Side-chain changes in a minibinder against an ABC transporter protein

The starting design was a helical minibinder of 90 residues, set against an ABC transporter domain-containing protein from Methanobacterium. All structures and changes in binding described here were computed, not measured.

Target sequence, possibly a single domain of the protein: MTNDILKFKEVWKTYGADKTKITALKGINLELKKNSLNLILGPSGSGKTTILNLASLLNTPTNGEILINGQNTSKLSKSERSKIRQNKIGIVYQRANLFPYLNLLENTMLPMISKDMNNASKVLNNVGIVEISKFPDEISIEKQQRVALARSMINDPHLIIADEPTGELDKKSTEAVMDLIMQIKSKNTILMLSNNLNLTEYCDELFLIKDGYLQKSKN

Starting binder sequence: MSPEEEKRLKRLIRRMLMNPSVFARYVLAELERLRQEGKISEEKADEIDDAVDEVLDEGKFNPDLIDEVIERMVRGEPLDAELLARLRER

Co-folded model of the target and the binder:
């Protein structure tokens, strides 16, 4: 019996009220393929950030259901949701968002439940970062993204959500980071959100999003 | 919650108000740590969590009102519709 890592069932998300009401997601259905790269491709303003916030349990749907490992998230307490975010979900953003006053090791340990410097060092080494006592401004943007990827993996999550993970990188750096992501998908389910058509060559599943509507691509 | 812990939470909330999608998880992680260590009540932690959800729904904020929002969130006071409307006015 295999439980879905993440499933959206007719999910709606509306912001604001009355005259300022904006419906960001319009009854979308999403089911991720396990241990695969699931790409949602769409333009800015199409609903990608809203999917990120809902999938990571930072927000709740206006209507519909979101299931994590088969469990309806509407039945979870706030503490249970926080524990799932911490233990089961990793996030990589377009900008690494490292804390500048923390070194790379300290940045990577931020999500850890019990601080384990040896494990954090190992995860950093696995993404090609050996200078763990440096600070973010002492390394390239591409290396900062490798640290962010290490941070996202540190608690051995079941789901990694990557929002435009190569959006600030040149072509060579994009390929390097995508090669690393392709290595980790064997043990992780990845939900990637992007407007970059070139990432379609890496994905196992493709979804298209436009104006709050999501559809699975047949290819 | 010690004065130093409250100051750290306020700093995280300030970062979140400037970029909610990115920094909400750090506020929520700090709340969970405080909850597990018995330094914040379940009720207050839940009220701040509710306020994070409303911040994520509202988007961009008027910087002149950020300090008032931070104080209300730390006190566990709801962000009512009037304050949220004022936050959107820029």
């Amino acid at each position: 019996m295999t439980n879905d890592i993440l499933k959206f069932k007719e999910v709606w998300k509306t912001y604001g009220a009355d005259k300022t009401k904006i419906t960001a997601l319009k009854g979308i259905n999403l089911e991720l393929k396990k241990n695969s790269l699931n790409l949602i491709l769409g333009p800015s303003g199409s609903g990608k950030t809203t999917i990120l916030n809902l999938a990571s349990l930072l927000n709740t749907p206006t209507n519909g259901e979101i299931l994590i490992n088969g469990q309806n998230t509407s039945k979870l307490s706030k503490s249970e949701r926080s524990k799932i975010r911490q233990n089961k979900i990793g996030i990589v953003y377009q900008r690494a968002n490292l804390f500048p006053y923390l070194n790379l090791l300290e940045n990577t340990m931020l999500p850890m439940i019990s601080k384990d410097m040896n494990n954090a060092s190992k995860v950093l080494n696995n993404v090609g970062i050996v200078e763990i006592s440096k600070f973010p401004d002492e390394i390239s943007i591409e290396k900062q993204q490798r640290v962010a990827l290490a941070r996202s993996m540190i608690n051995d999550p079941h789901l990694i959500i990557a929002d435009e993970p190569t959006g600030e990188l040149d072509k060579k750096s994009t390929e390097a980071v995508m090669d690393l992501i392709m290595q980790i998908k064997s043990k992780n389910t990845i939900l990637m959100l992007s407007n970059n058509l070139n990432l379609t060559e890496y994905c196992d599943e493709l979804f298209l999003i436009k104006d709050g509507y999501l559809q699975k691509s047949k290819n | 919650m010690s004065p130093e812990e409250e100051k750290r939470l306020k700093r995280l909330i300030r970062r979140m108000l400037m970029n909610p999608s990115v920094f909400a998880r750090y506020v929520l992680a700090e709340l969970e740590r405080l909850r597990q260590e018995g330094k914040i009540s379940e009720e207050k932690a839940d009220e701040i969590d509710d306020a994070v959800d409303e911040v994520l729904d509202e988007g961009k904020f008027n910087p002149d009102l950020i300090d008032e929002v931070i104080e209300r969130m730390v006190r566990g006071e709801p962000l009512d519709a009037e304050l949220l409307a004022r936050l959107r006015e820029r």

The binder sat mainly on its second and third helices. In helix 2, Ser21 and Val22 met target Tyr93, Arg25 reached the target backbone, Tyr26 lay against target Phe99 and Leu110, and Glu32 and Arg35 rested near target Ser79. Helix 3 paired Asp49 and Asp50 with target Lys78, placed Leu56 on target Leu58, and linked Asp57 to target Lys13. From helix 1, Arg15 touched target Phe99. Each variant was built on, and compared with, the best design so far, called the reference.

Arg25Leu, in helix 2, greatly increased predicted affinity. The arginine had hydrogen-bonded to the backbone of target Arg85 and Ile89 and touched Ile91, whereas leucine nestled among target Leu58, Ile91 and Tyr93. Binder Leu9, Leu12 and Ile13 also settled onto target Pro100. A closer fit to these largely nonpolar surfaces probably outweighed the lost hydrogen bonds. This variant became the reference.

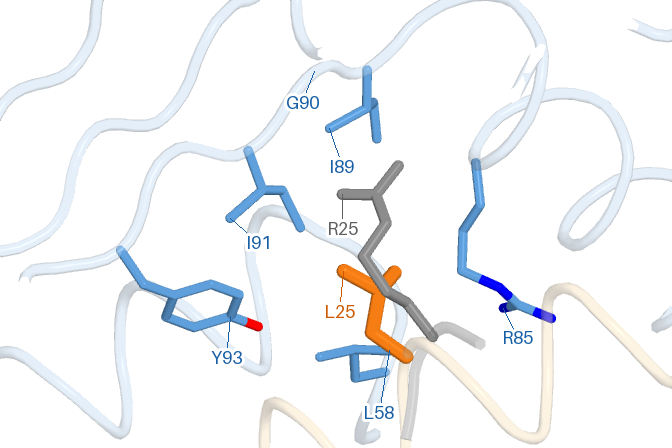
Arg25Leu beside target Leu58, Arg85, Ile89, Ile91 and Tyr93, with the old side chain gray, the new one orange and target residues blue. Each close-up shows one of several predicted models, with close polar atoms joined by dashes; the text follows the consensus of the predictions, so the two can differ.

Ser21Lys, Arg35Asp and Asp57Glu together made predicted binding much weaker. Lysine gave up the serine's hydrogen bonds to target Asn53 and Tyr93, position 35 let go of target Ser79 and Ser82, and Glu57 failed to keep the links to target Lys13 and Asn59. The whole binder shifted, and no single change could be blamed.

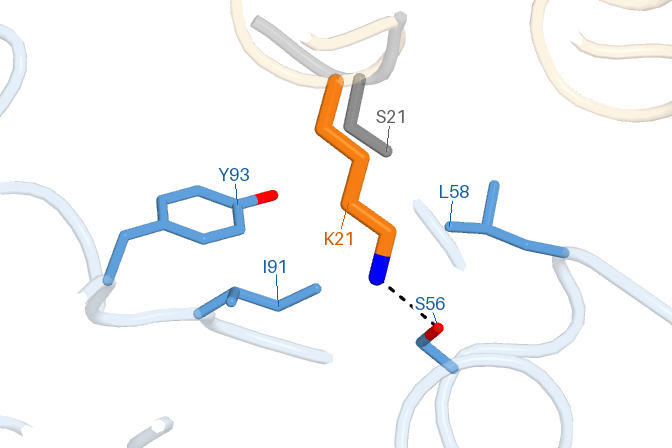
Ser21Lys near target Ser56, Leu58, Ile91 and Tyr93, with the old binder laid onto the new pose.

The variant with Glu42Arg, Asp46Ser and Met73Phe was far less likely to bind, by the model. In helix 3, position 42 lost a faint contact with target Ser79, and position 46 left target Lys78. Phe73, in helix 4, still met target Phe99 and Tyr101. Removing negative charge near a lysine may have hurt, though the changes were not separated.

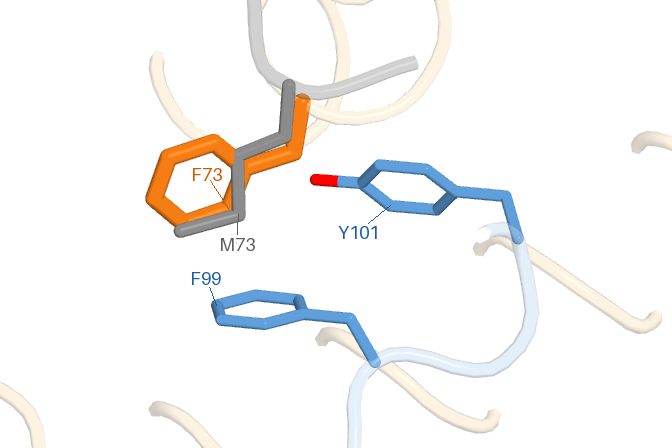
Met73Phe with target Phe99 and Tyr101.

Asp49Glu alone sharply decreased predicted affinity. This helix 3 residue stayed against target Lys78 but lost its salt bridge to target Arg85, and the backbone hydrogen bond from binder Ser21 to target Tyr93 also disappeared. Glutamate carries the same charge on a chain one carbon longer, so the placement of that charge appeared to matter.

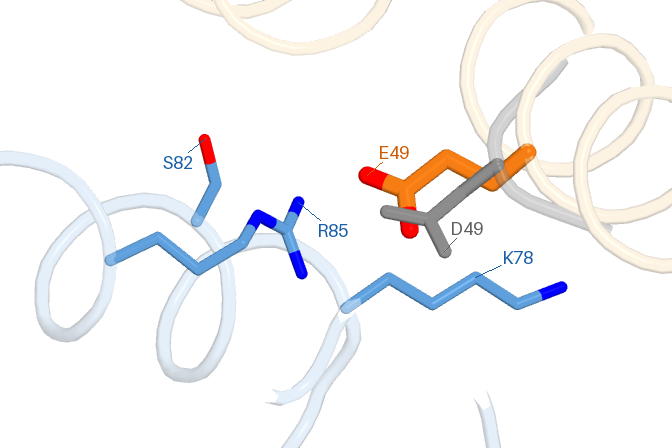
Asp49Glu among target Lys78, Ser82 and Arg85.

Combining Arg35Trp, Leu56Val and Met73Lys gave what was expected to be a much weaker binder. In the reference, Arg35 hydrogen-bonded to target Ser82, Leu56 covered target Leu58 and Asn59, and Met73 lay on target Phe99 and Tyr101. The variant could not be placed reliably on the target, leaving no new contacts to explain the loss.

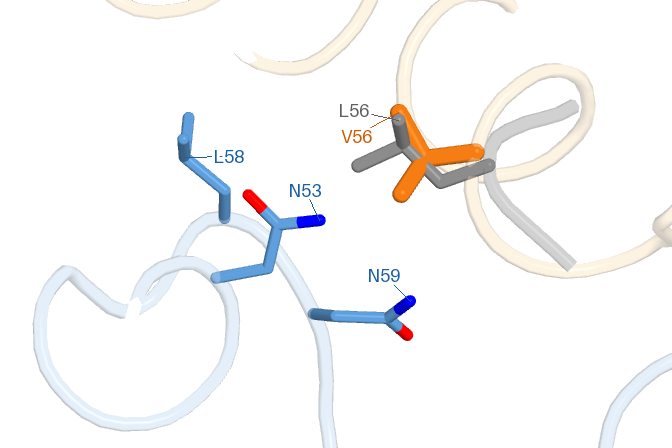
Leu56Val with target Asn53, Leu58 and Asn59.

With Met16Trp, Leu25Met and Arg35Ile, predicted binding was far weaker. Met16, in helix 1, had rested on target Asn97 and Phe99, Leu25 on the patch around target Ile91, and Arg35 on target Ser79. Again no dependable arrangement emerged. The bulky tryptophan may have crowded its site, but that could not be told apart from the other changes.

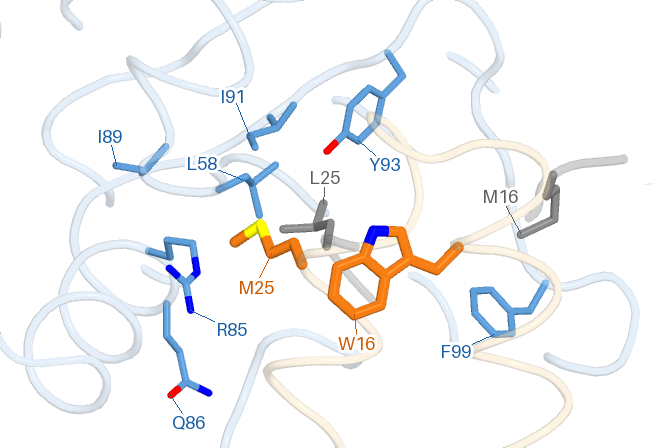
Leu25Met and Met16Trp with target residues including Leu58, Ile91, Tyr93 and Phe99.

Leu25Gln caused a large decrease in predicted affinity. Glutamine only grazed target Leu58, Ile91 and Tyr93, where leucine had sat closely, and binder Leu9, Leu12 and Ile13 came away from target Pro100. This suggested that a snug fit at position 25 also helped to seat helix 1.

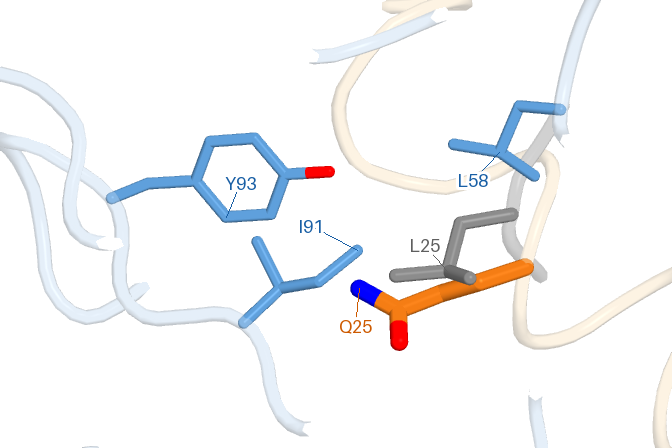
Leu25Gln beside target Leu58, Ile91 and Tyr93.

Arg8Glu, Ile13Gly and Val22Ile left the design less likely to bind, by the model. Helix 1 lost both the salt bridge from position 8 to target Asp137 and the contact of position 13 with target Pro100 and Tyr101. Ile22 kept the valine's partners, target Tyr93 and Asn97. Glycine offers no side chain and tends to destabilize helices, making it a plausible but unproven cause.

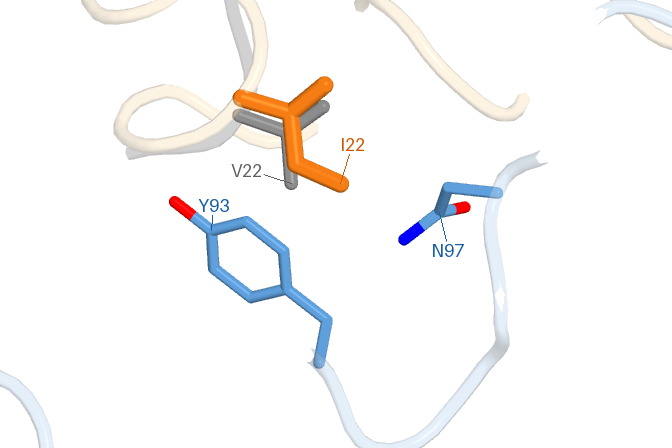
Val22Ile next to target Tyr93 and Asn97.

After Asp46Glu, predicted binding was weaker. Either acid lay against target Lys78, so the local contact explained little. Elsewhere, binder Asp53 gained a salt bridge to that lysine and lost a hydrogen bond to target Asn59, while Ser21 lost its backbone bond to target Tyr93. The longer chain may have disturbed the surrounding polar network.

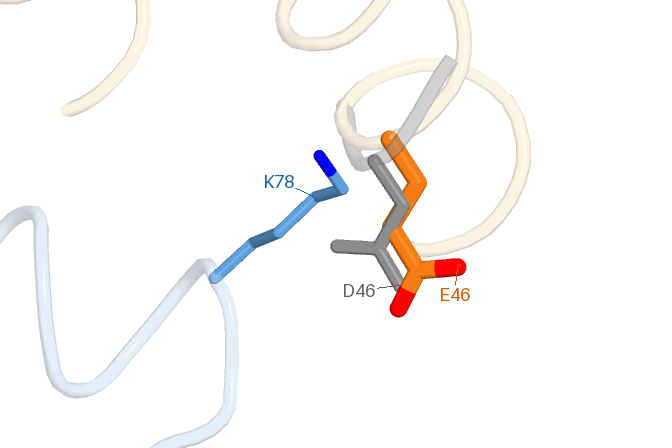
Asp46Glu and target Lys78.

Asp57Gln lowered predicted affinity greatly. The aspartate, in helix 3, had formed a salt bridge with target Lys13 and a hydrogen bond with Asn59, while glutamine merely brushed target Lys13 and Tyr15. A neutral amide cannot form a salt bridge, although its extra length may have contributed as well.

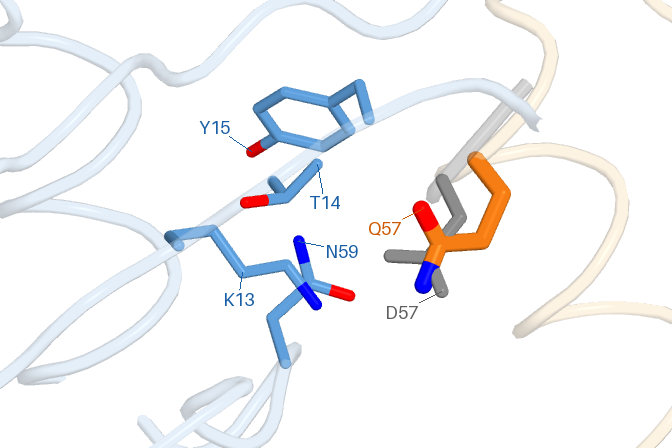
Asp57Gln near target Lys13, Thr14, Tyr15 and Asn59.

The Leu25Val variant was expected to be a far weaker binder. Valine kept contact with target Ile91 but not with Leu58 or Tyr93, and helix 1 traded its hold on target Pro100 for contacts with Phe99 and Tyr101. Being nonpolar was evidently not enough, and the side chain seemed to need the reach to span the patch.

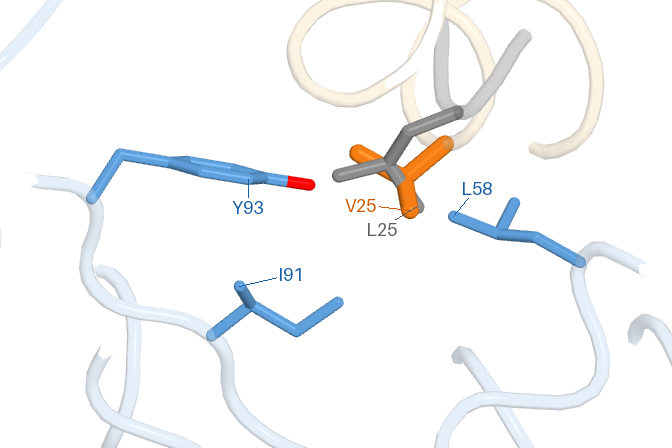
Leu25Val beside target Leu58, Ile91 and Tyr93.

Ala24Leu, Asp53Phe and Met73Arg made binding much less likely, by the model. Ala24 had lain just within reach of target Leu58, Asp53 had hydrogen-bonded to target Asn59 and Thr60, and Met73 had rested on target Phe99 and Tyr101. Phenylalanine cannot reproduce an aspartate's side-chain hydrogen bonds, but with the binder's placement uncertain, the cause remained open.

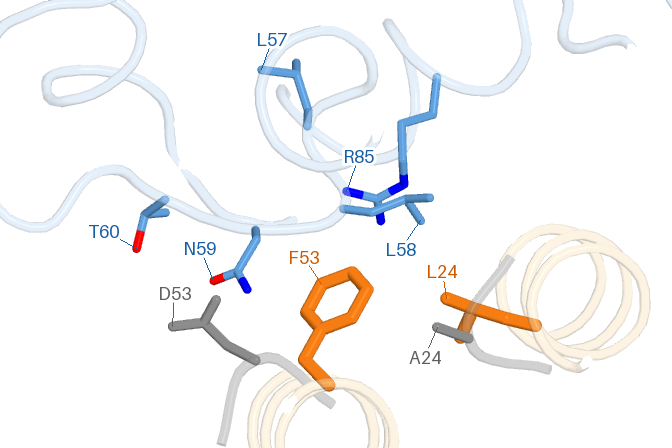
Asp53Phe and Ala24Leu with target Leu57, Leu58, Asn59, Thr60 and Arg85.

Leu9Phe, in helix 1, strengthened predicted binding. Leucine had touched target Pro100 alone, and phenylalanine kept that contact while extending to target Tyr101. Aromatic rings sit well against both proline and tyrosine, which probably explained the gain. The reference now carried Leu9Phe along with Arg25Leu.

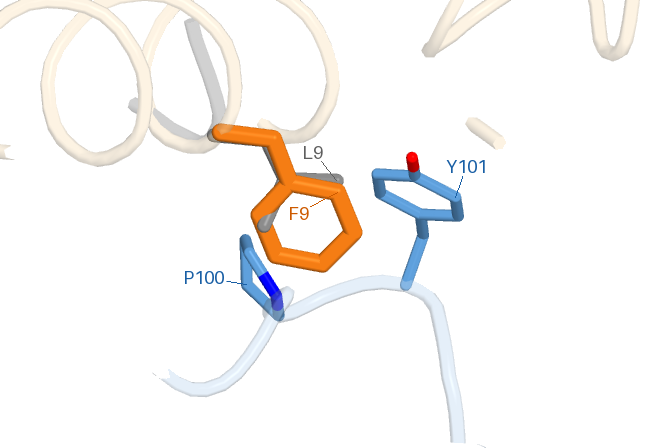
Leu9Phe with target Pro100 and Tyr101.

Arg8Lys left predicted affinity about the same. Lysine preserved the salt bridge to target Asp137, so either positive side chain seemed to serve at this site. The reference kept its arginine.

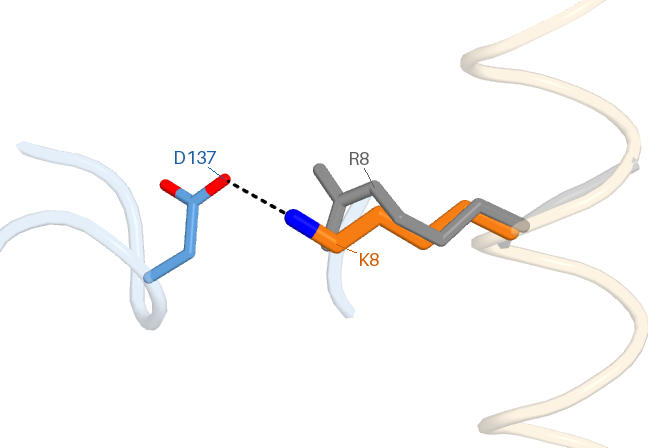
Arg8Lys and target Asp137.

With Leu12Glu, predicted binding was essentially unchanged. Glutamate lay against target Pro100 as leucine had, perhaps using the nonpolar carbons between its backbone and its charged tip. Binder Asp53 lost a backbone hydrogen bond to target Asn59 without evident cost. The change was not carried forward.

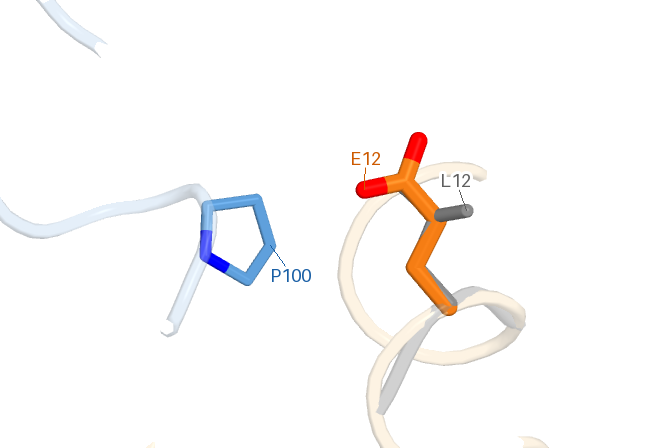
Leu12Glu next to target Pro100.

Asp53Asn decreased predicted affinity. From helix 3, the aspartate had made a web of hydrogen bonds with target Asn59 and Thr60, including the Thr60 backbone. Asparagine made only glancing contact with these residues and target Leu58. The two side chains are nearly the same size, so the site probably favored the carboxylate, a stronger hydrogen-bond acceptor.

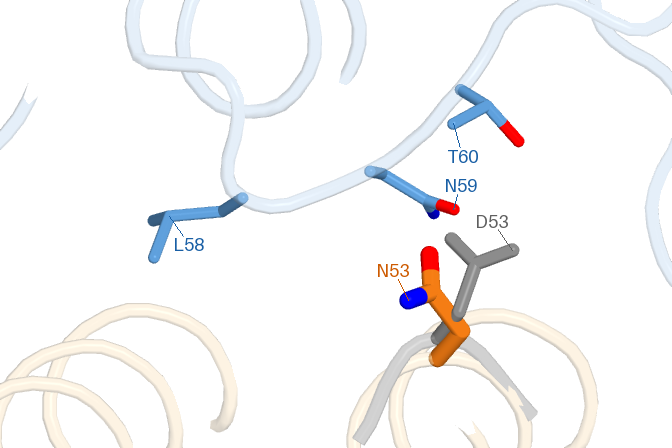
Asp53Asn near target Leu58, Asn59 and Thr60.

Leu25Glu, Lys44Leu and Val55Asn together produced what was expected to be a stronger binder. Glu25 retained the leucine's contacts with target Leu58, Ile91 and Tyr93 and added a hydrogen bond to Tyr93. Positions 44 and 55, in helix 3, had no lasting contact with the target before or after. The new bond was a plausible source of the gain, but indirect effects of the other changes could not be excluded, especially as the similarly shaped glutamine had fared so poorly. All three changes entered the reference.

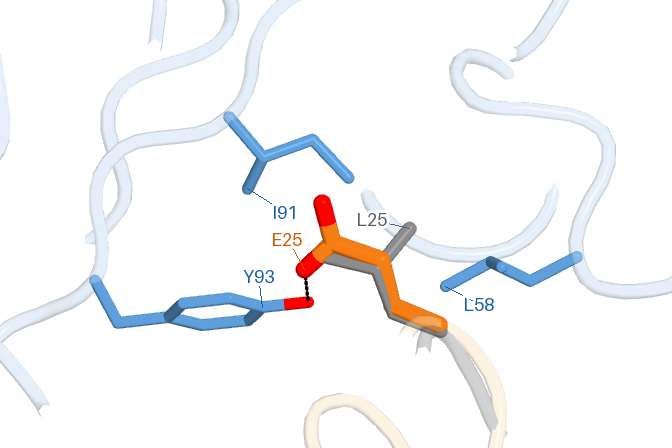
Leu25Glu beside target Leu58, Ile91 and Tyr93.

Arg8Glu on its own left the design about as likely to bind, by the model, and was not kept. Glutamate lost the salt bridge to target Asp137 and found no other steady partner, so that bridge appeared dispensable. The earlier loss involving Arg8Glu therefore more probably came from Ile13Gly or Val22Ile, although the reference had changed in between.

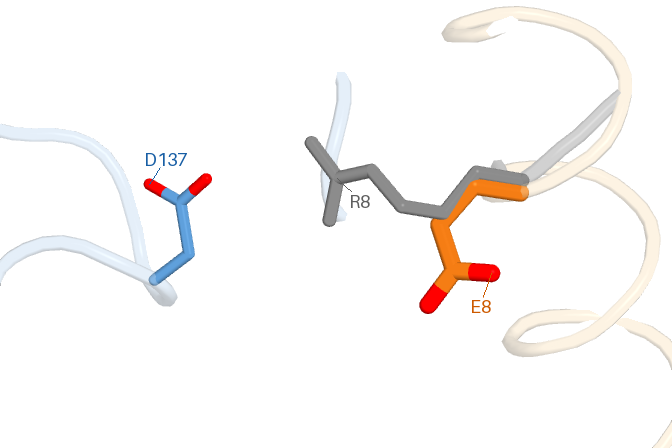
Arg8Glu and target Asp137.

The best design overall differed from the start by Leu9Phe, Arg25Glu, Lys44Leu and Val55Asn. Its predicted binding was far stronger than that of the starting design, and its interface was modelled with confidence.

Final binder sequence: MSPEEEKRFKRLIRRMLMNPSVFAEYVLAELERLRQEGKISEELADEIDDAVDENLDEGKFNPDLIDEVIERMVRGEPLDAELLARLRER

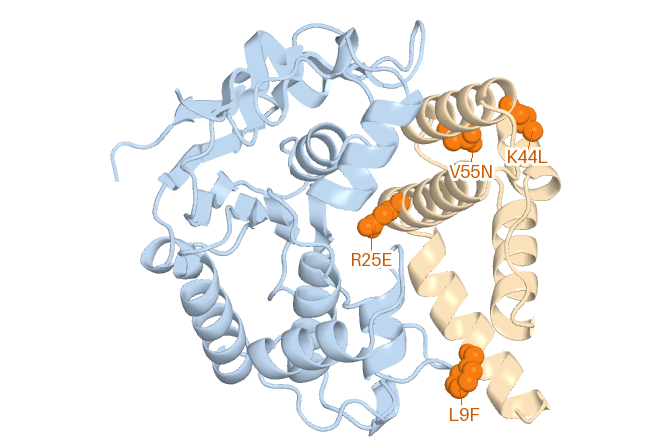
The final complex, with the target pale blue, the binder pale orange and the side chains that differ from the start as orange spheres.

For this target, the predictions favored a side chain at binder position 25 that spanned target Leu58, Ile91 and Tyr93. Leucine did so, as did glutamate in the company of Leu44 and Asn55, whereas arginine, glutamine and valine served much less well. The target stretch from Asn97 to Tyr101 was best covered with an aromatic ring at binder position 9, alongside nonpolar Ile13, Met16 and Met73, though those three were never changed alone. Binder positions 8 and 12 tolerated a change of charge.

Along helix 3, the predictions favored short acidic side chains: Asp46 by target Lys78, Asp49 by target Arg85, Asp53 by target Asn59 and Thr60, and Asp57 by target Lys13. Lengthening the first two or turning the last two into amides lowered predicted affinity, conservative as such changes look. Ser21 and Arg35, which hydrogen-bonded to the target, also seemed worth keeping, on the weaker evidence of combined changes. By the model, the main things to avoid were loosening the fit at position 25 and moving or removing the charges of those aspartates.